Biochemist: How does a minibinder hold on to a sheet where exposed aromatic rings sit among charged side chains? Our target is the single-stranded DNA-binding protein of Methanobrevibacter sp.

Target: MGNINNIVLEGNLTAAAILSRWTDGTPYCRFTIANNESYKNQDGQWQDITSFIDCQVKGAYAEAMAKHLLKGRHVTVTGRIKQNRWTDDQQQKHSAIYIKVNEISLAPGSFTPKTETPDAGPVTGPEPTENFDDLDAGIPF

Starting binder: QMSPRDWQLEPVARRLLYYVDRGRYDEARRLLRDAGLPSPAGYAEFRRFLEKVFEPKDVAEMLRAYQ

Predicted starting complex, target first:
């Protein structure tokens, strides 16, 4: 039993998605979408504001989708909000929020649904840190 | 493999590319200032990271923000 955590967000990729692998070999894909809004300020003028939302998808779905996630591509993503925390080499603490993506909807006439086939089964990396099949952290340490 | 510093730099790069693609260099330079990157050491560090991760033409575009 857990709290509700579900998000749908639309926007355009700021750069081509980056496909990488965790130490256990699990593929994951990182990208940022630019979500644009307009609002009317106190002077009655329309202003645009861009929110940059970092996204991560993992497993076979990430590998299948990476070649379609090109710079400027318009997408809608569904998923959950997650938080990463880490400490850098200078002992400074950091925190970042990202979407752990469940599904990606591409431009009209193109749709690649999430695959059901896991990427070699559940990932139980022998590696110490947070290399689990539910790696919501998104940090490779 | 991504270092802890690389993880800090990648979001900056992704946002930077958005602004430079649109000619919004004032916002691009502000992003670099907020991330502490305009110094010569910052430039060298950021360029090294970009060349590791991004395509050469995107790297060239982003580095124009240092002009």
């Amino acid at each position: 039993m857990g709290n509700i955590n579900n998000i749908v967000l639309e926007g355009n990729l700021t750069a081509a998605a980056i496909l990488s692998r965790w130490t256990d070999g699990t593929p994951y894909c990182r990208f940022t979408i630019a979500n644009n809004e307009s609002y009317k300020n106190q002077d009655g003028q329309w202003q645009d504001i861009t929110s940059f939302i970092d996204c991560q998808v993992k497993g076979a779905y990430a590998e299948a989708m990476a070649k379609h996630l090109l710079k400027g591509r318009h997408v809608t993503v569904t998923g959950r909000i997650k938080q990463n925390r880490w400490t850098d080499d200078q002992q400074q603490k950091h925190s970042a929020i990202y979407i752990k993506v469940n599904e990606i909807s591409l431009a009209p006439g193109s749709f690649t649904p999430k695959t059901e086939t896991p990427d070699a089964g559940p990932v139980t990396g022998p590696e110490p840190t947070e290399n689990f099949d539910d790696l919501d952290a998104g940090i490779p340490f | 493999q991504m270092s802890p510093r690389d993880w800090q730099l990648e979001p900056v790069a992704r946002r930077l590319l958005y602004y430079v693609d649109r000619g919004r260099y004032d916002e691009a330079r502000r992003l670099l200032r907020d991330a502490g990157l305009p110094s010569p050491a910052g430039y060298a560090e950021f360029r090294r990271f970009l060349e590791k991760v991004f395509e050469p033409k995107d790297v060239a575009e982003m580095l124009r923000a240092y002009q």

Structural biologist: All structures and binding effects here are computed, not measured. The binder starts with its first helix across the sheet. Its Trp7 touches target Tyr28 and Arg30, its Arg14 meets target Thr32, and its Tyr18 and Tyr19 lie against target Phe52. Each step starts from the best design so far, and only improvements carry forward.

Biochemist: What do Gln1→Trp and Asp21→Gln do?

Structural biologist: They are predicted to diminish binding greatly. Binder Gln1 has no stable partner, while Asp21, on the first helix, forms a salt bridge with target Lys71. Losing that charge may matter, but the variant cannot be placed reliably.

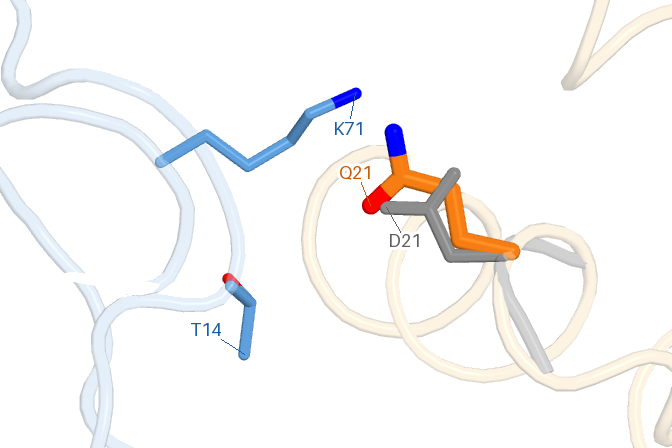
Asp21→Gln overlaid on the earlier pose, with the old side chain gray, the new one orange, and target Thr14 and Lys71 blue. Each close-up shows one of several predicted models, with close polar atoms joined by dashes; the text counts only contacts that most of the models share.

Biochemist: What about Gln1→His, Arg14→Lys, Leu17→Phe and Arg24→His?

Structural biologist: This is expected to be a much weaker binder, with no dependable pose. Binder Arg14 normally hydrogen-bonds to target Thr32, and binder Leu17 rests on target Ala15 and Lys71. Either fit could suffer.

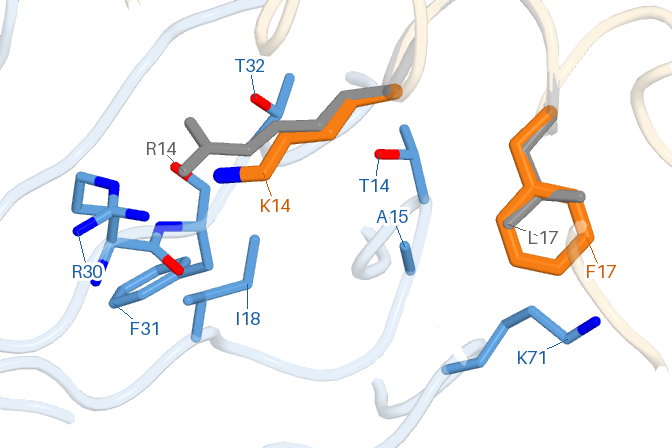
Arg14→Lys and Leu17→Phe overlaid near target Ala15, Thr32 and Lys71.

Biochemist: And Glu10→Asn, Arg14→Met, Leu17→Phe and Asp21→Asn?

Structural biologist: Binding is predicted to diminish sharply. The binder loses acids that pair with target Arg30 and Lys71, a plausible cause, though the new contacts are uncertain.

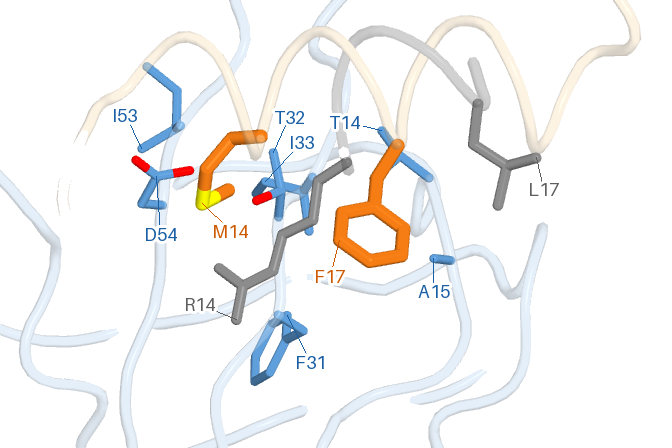
Arg14→Met and Leu17→Phe overlaid near target Ala15, Phe31 and Thr32.

Biochemist: What does Asp21→Ser do alone?

Structural biologist: It is predicted to diminish binding greatly, leaving no clear pose. Short, neutral serine cannot form the salt bridge to target Lys71, which suggests that this pairing anchors the helix.

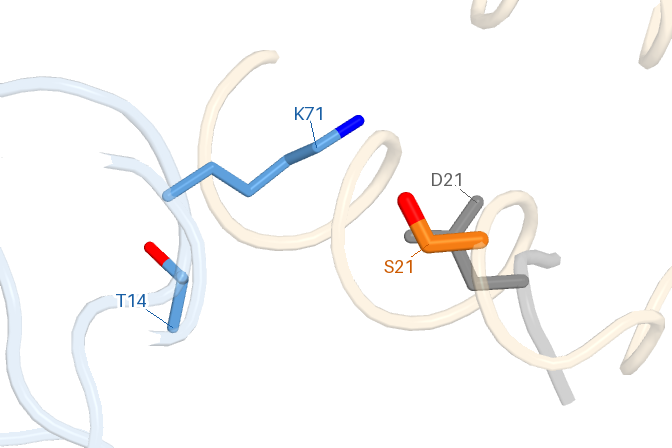
Asp21→Ser beside target Thr14 and Lys71.

Biochemist: How about Pro38→Ala?

Structural biologist: The variant is expected to be a stronger binder and becomes the best design so far. Neither residue at this binder loop position touches the target consistently, so contacts don't explain the gain.

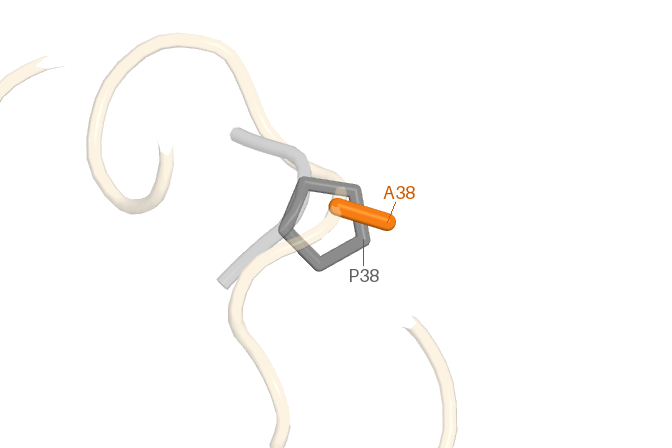
Pro38→Ala, with no target residue close enough to draw.

Biochemist: What follows from Trp7→Asp, Arg15→Asn, Asp34→Leu and Ala35→Asn?

Structural biologist: A much weaker binder is expected, with uncertain placement. It gives up the indole against target Arg30 and the arginine that touches target Phe52 and pairs with target Asp54. Those losses seem likelier causes than the two second-helix mutations, at positions without lasting contacts.

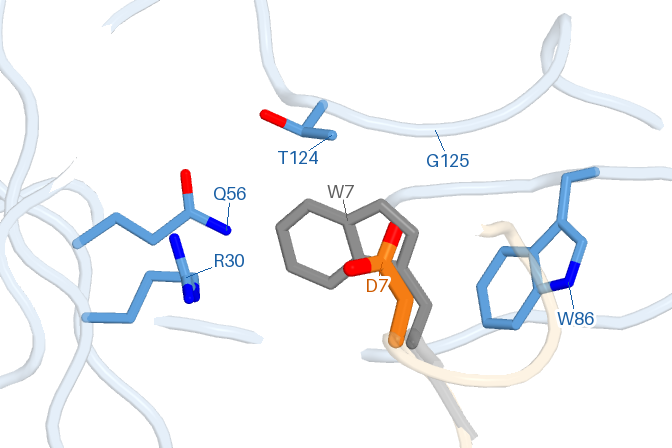
Trp7→Asp overlaid near target Arg30, Gln56 and Trp86.

Biochemist: And Arg14→Leu, Asp34→Glu, Ala35→Leu and Phe54→Tyr?

Structural biologist: Together they are predicted to diminish binding steeply. Leucine cannot reproduce binder Arg14's hydrogen bond to target Thr32 or its current salt bridge to target Asp54. Binder Phe54's contact with target Ile18 might also change, but no trustworthy pose emerges.

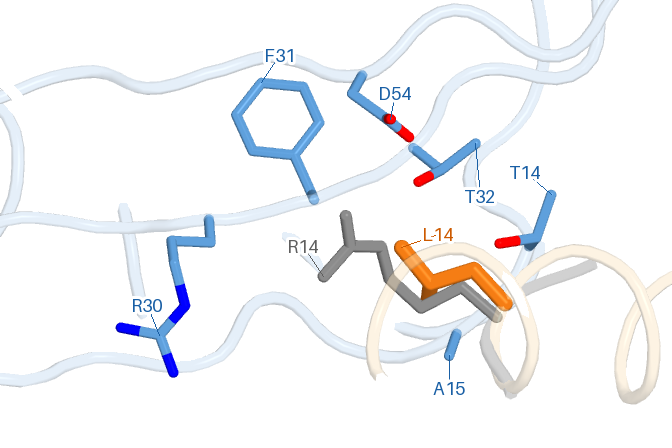
Arg14→Leu overlaid near target Arg30, Thr32 and Asp54.

Biochemist: What about Gln8→Met with Arg14→Met?

Structural biologist: That design is expected to be a far weaker binder. Side chains that hydrogen-bond to target His94 and Thr32 both become nonpolar, and the binder's position is unresolved.

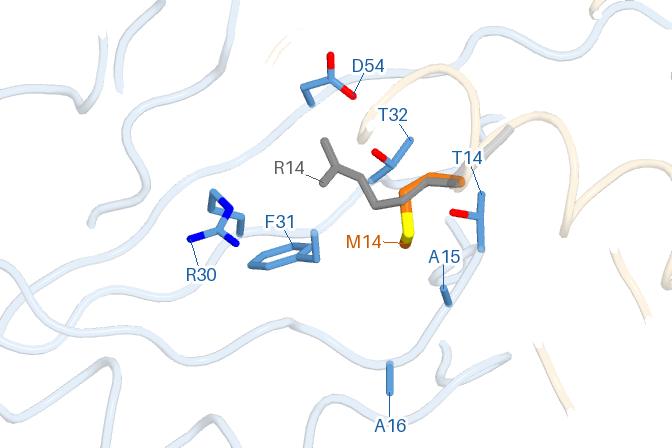
Arg14→Met overlaid near target Phe31, Thr32 and Asp54.

Biochemist: And Arg14→Met by itself?

Structural biologist: It too is predicted to diminish binding greatly, without a reliable pose. In this setting, arginine's bonds to target Thr32 and Asp54 apparently outweigh any repulsion from target Arg30.

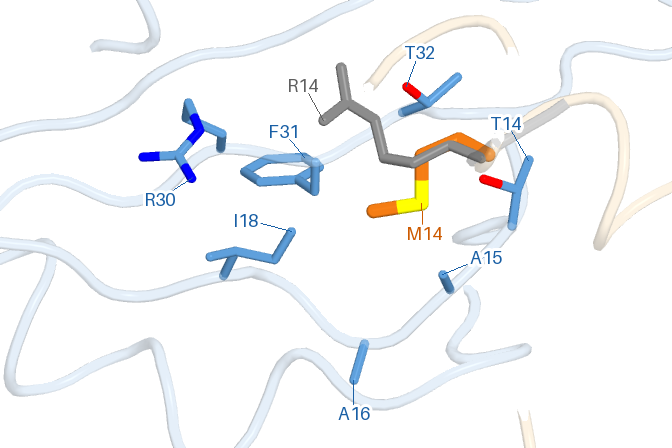
Arg14→Met overlaid near target Ile18, Arg30 and Thr32.

Biochemist: What about Glu10→Thr, Pro11→Ser, Arg14→Met and Tyr19→Phe?

Structural biologist: This step is predicted to boost binding greatly, and all four mutations carry forward. Binder Met14 keeps the backbone hydrogen bond to target Thr14 and nestles against target Ala15, Ile18, Phe31 and Thr32. Binder Ser11 hydrogen-bonds to target Asp54, which proline only grazed. Binder Thr10 touches target Arg30 without the former salt bridge, and binder Phe19 stays on target Phe52.

Perhaps serine takes over arginine's job of satisfying the target's aspartate, letting methionine exploit the nonpolar patch. Methionine evidently depends on its company, but no single mutation can take the credit.

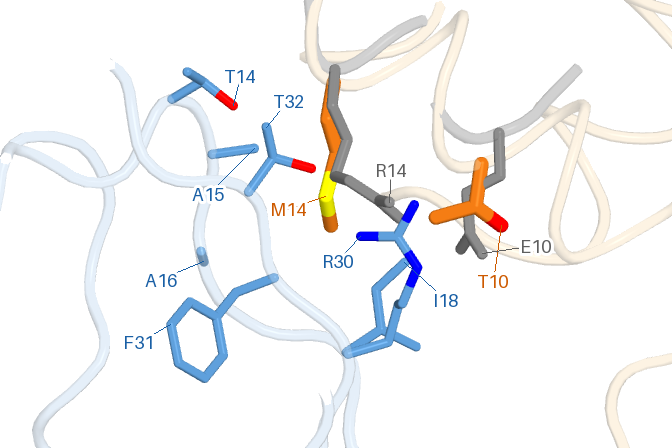
Arg14→Met and Glu10→Thr beside target Ile18, Arg30, Phe31 and Thr32.

Biochemist: How do Met14→His and Tyr18→Met fare?

Structural biologist: The result is expected to be a much weaker binder, with no settled pose. A rigid, polar ring may fit poorly by target Ala15 and Phe31, while the binder also loses the aromatic ring against target Thr14, Ala34, Thr50 and Phe52.

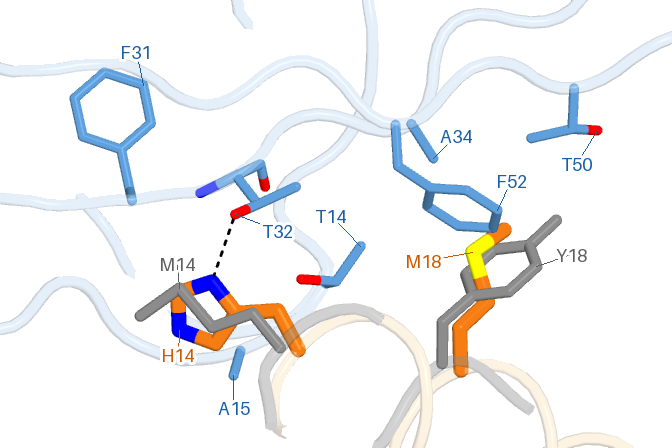
Met14→His and Tyr18→Met beside target Phe31, Ala34, Thr50 and Phe52.

Biochemist: And Trp7→Tyr, Gln8→Arg, Phe19→Leu and Val53→Glu?

Structural biologist: They are predicted to diminish binding severely. The old side chains touch target Tyr98, Trp86, Phe52 and Ile18, respectively, among others. Less aromatic surface and added charges could both hurt, but the new arrangement is unclear.

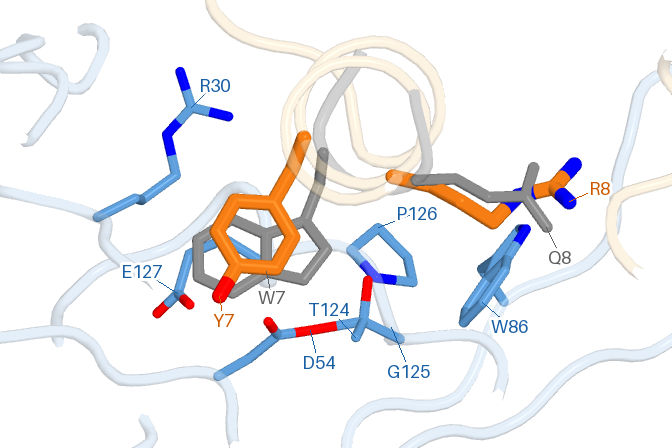
Trp7→Tyr and Gln8→Arg beside target Arg30, Asp54 and Trp86.

Biochemist: What happens with Gln8→Ala, Tyr18→Trp, Phe19→Val and Asp21→Gln?

Structural biologist: A weaker binder is expected. Binder Trp18 keeps tyrosine's packing partners, but Ala8 no longer reaches target Trp86, and binder Val19 and Gln21 only brush target Phe52 and Lys71. Those thinner contacts probably contribute.

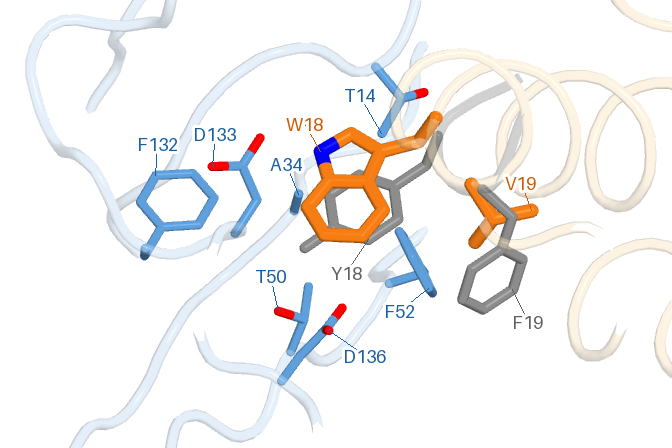
Tyr18→Trp and Phe19→Val near target Thr50 and Phe52, with the old binder overlaid on the new pose.

Biochemist: And Pro4→His with Val53→Ser?

Structural biologist: The pair is predicted to boost binding and carries forward. Binder His4 retains proline's contact with target Trp86, adds packing against target Pro140 and Phe141, and hydrogen-bonds to target Asn84 and the Pro140 backbone. Binder Ser53, on the third helix, largely lets go of target Ile18. Histidine's polar ring seems the likelier contributor, though it is not tested alone.

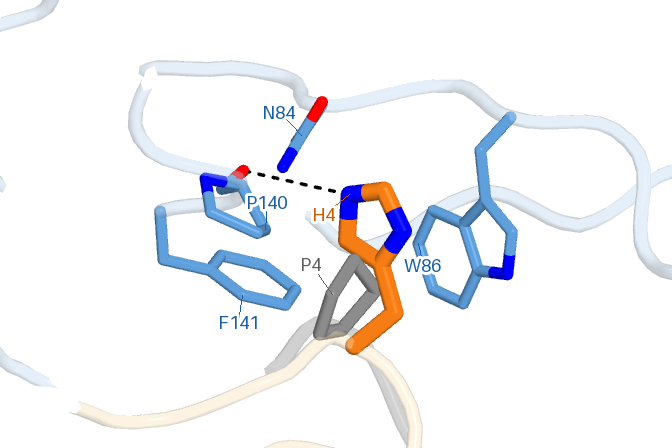
Pro4→His among target Asn84, Trp86, Pro140 and Phe141.

Biochemist: What about Gln1→Arg, Arg15→Met, Leu17→Tyr and Ser53→Gly?

Structural biologist: Binding is predicted to diminish greatly, and no convincing pose remains. Binder Gln1 by now touches target Trp22 and Ile139 and bonds to the target's Thr23 backbone. Disturbing that, or removing binder Arg15's salt bridge to target Asp54, could be costly.

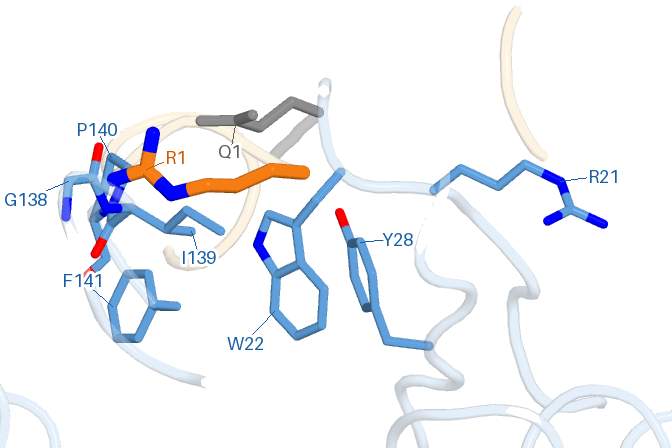
Gln1→Arg overlaid near target Arg21, Trp22 and Ile139.

Biochemist: And Gln1→Asn, Leu17→Phe, Phe19→Leu and Phe54→Asn?

Structural biologist: This is expected to be a far weaker binder. The pose shifts: binder Asn1 leaves target Trp22, binder Phe17 only skims target Thr14 and Ala15, and binder Asn54 loses target Ile18. Binder Leu19 still meets target Phe52. New hydrogen bonds to target Asn36 and Thr50 apparently cannot compensate.

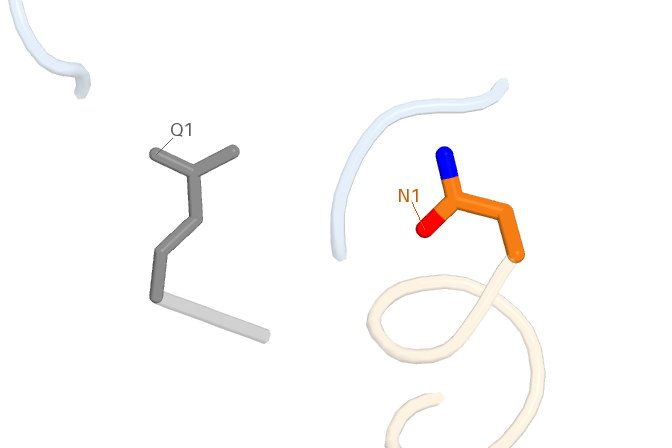
Gln1→Asn, with the old binder overlaid on the new pose and no target residue close enough to draw.

Biochemist: What does Gln8→Tyr do?

Structural biologist: It is predicted to diminish binding. Glutamine lies against target Trp86 and hydrogen-bonds to target His94, whereas tyrosine holds neither, perhaps because its ring fits poorly. Binder His4 also loses its bond to target Asn84.

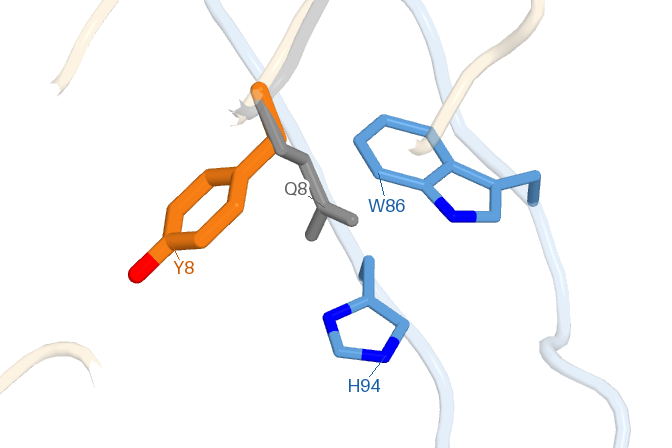
Gln8→Tyr beside target Trp86 and His94.

Biochemist: How about Met14→Gln with Asp21→Asn?

Structural biologist: A much weaker binder is expected. Binder Gln14 gains hydrogen bonds to target Arg30 and Thr32 but loses packing against target Ala15 and Ile18, while binder Asn21 scarcely reaches target Lys71. The added bonds seem not to repay the lost packing and salt bridge.

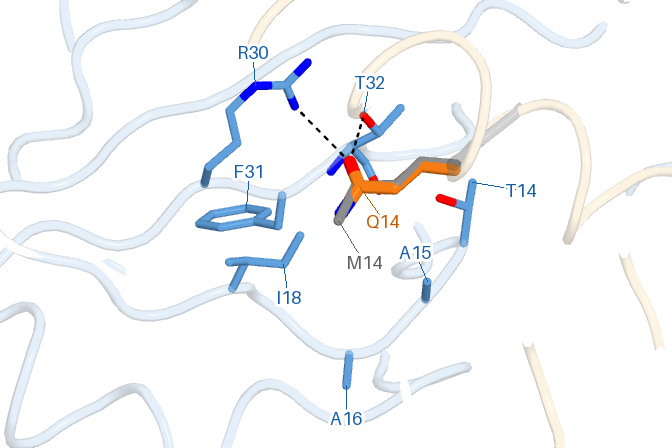
Met14→Gln beside target Ala15, Ile18, Arg30 and Thr32.

Biochemist: Which design is best overall?

Structural biologist: The one carrying Pro4→His, Glu10→Thr, Pro11→Ser, Arg14→Met, Tyr19→Phe, Pro38→Ala and Val53→Ser. It is expected to be a much stronger binder than the start, with a confidently modelled interface.

Its sequence: QMSHRDWQLTSVAMRLLYFVDRGRYDEARRLLRDAGLASPAGYAEFRRFLEKSFEPKDVAEMLRAYQ

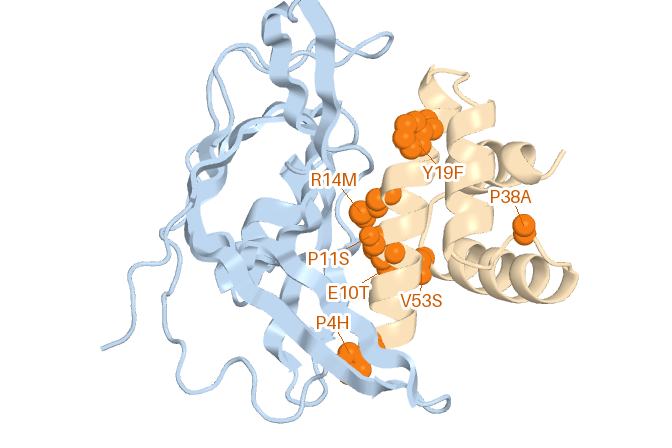
The whole final complex, with the target pale blue, the binder pale orange and the mutated side chains as orange spheres.

Biochemist: So what does this target want from a binder?

Structural biologist: The predictions favor a helix that combines nonpolar packing with matched charges. For packing, they favor binder Met14 against target Ile18 and Phe31, binder Leu17 against target Ala15, and aromatic rings at binder positions 7, 18, 19 and 54, covering target Arg30, Phe52 and Ile18. For polar contacts, they favor an acid at binder position 21 facing target Lys71, binder Arg15 and Ser11 facing target Asp54, and binder His4 and Gln8 hydrogen-bonding around target Trp86.

They disfavor neutralizing binder Asp21, putting tyrosine at position 8, or trading away packing and charge pairs merely for more hydrogen bonds. They also disfavor replacing binder Arg14 in isolation: methionine there is favored only in designs that also carry Thr10, Ser11 and Phe19.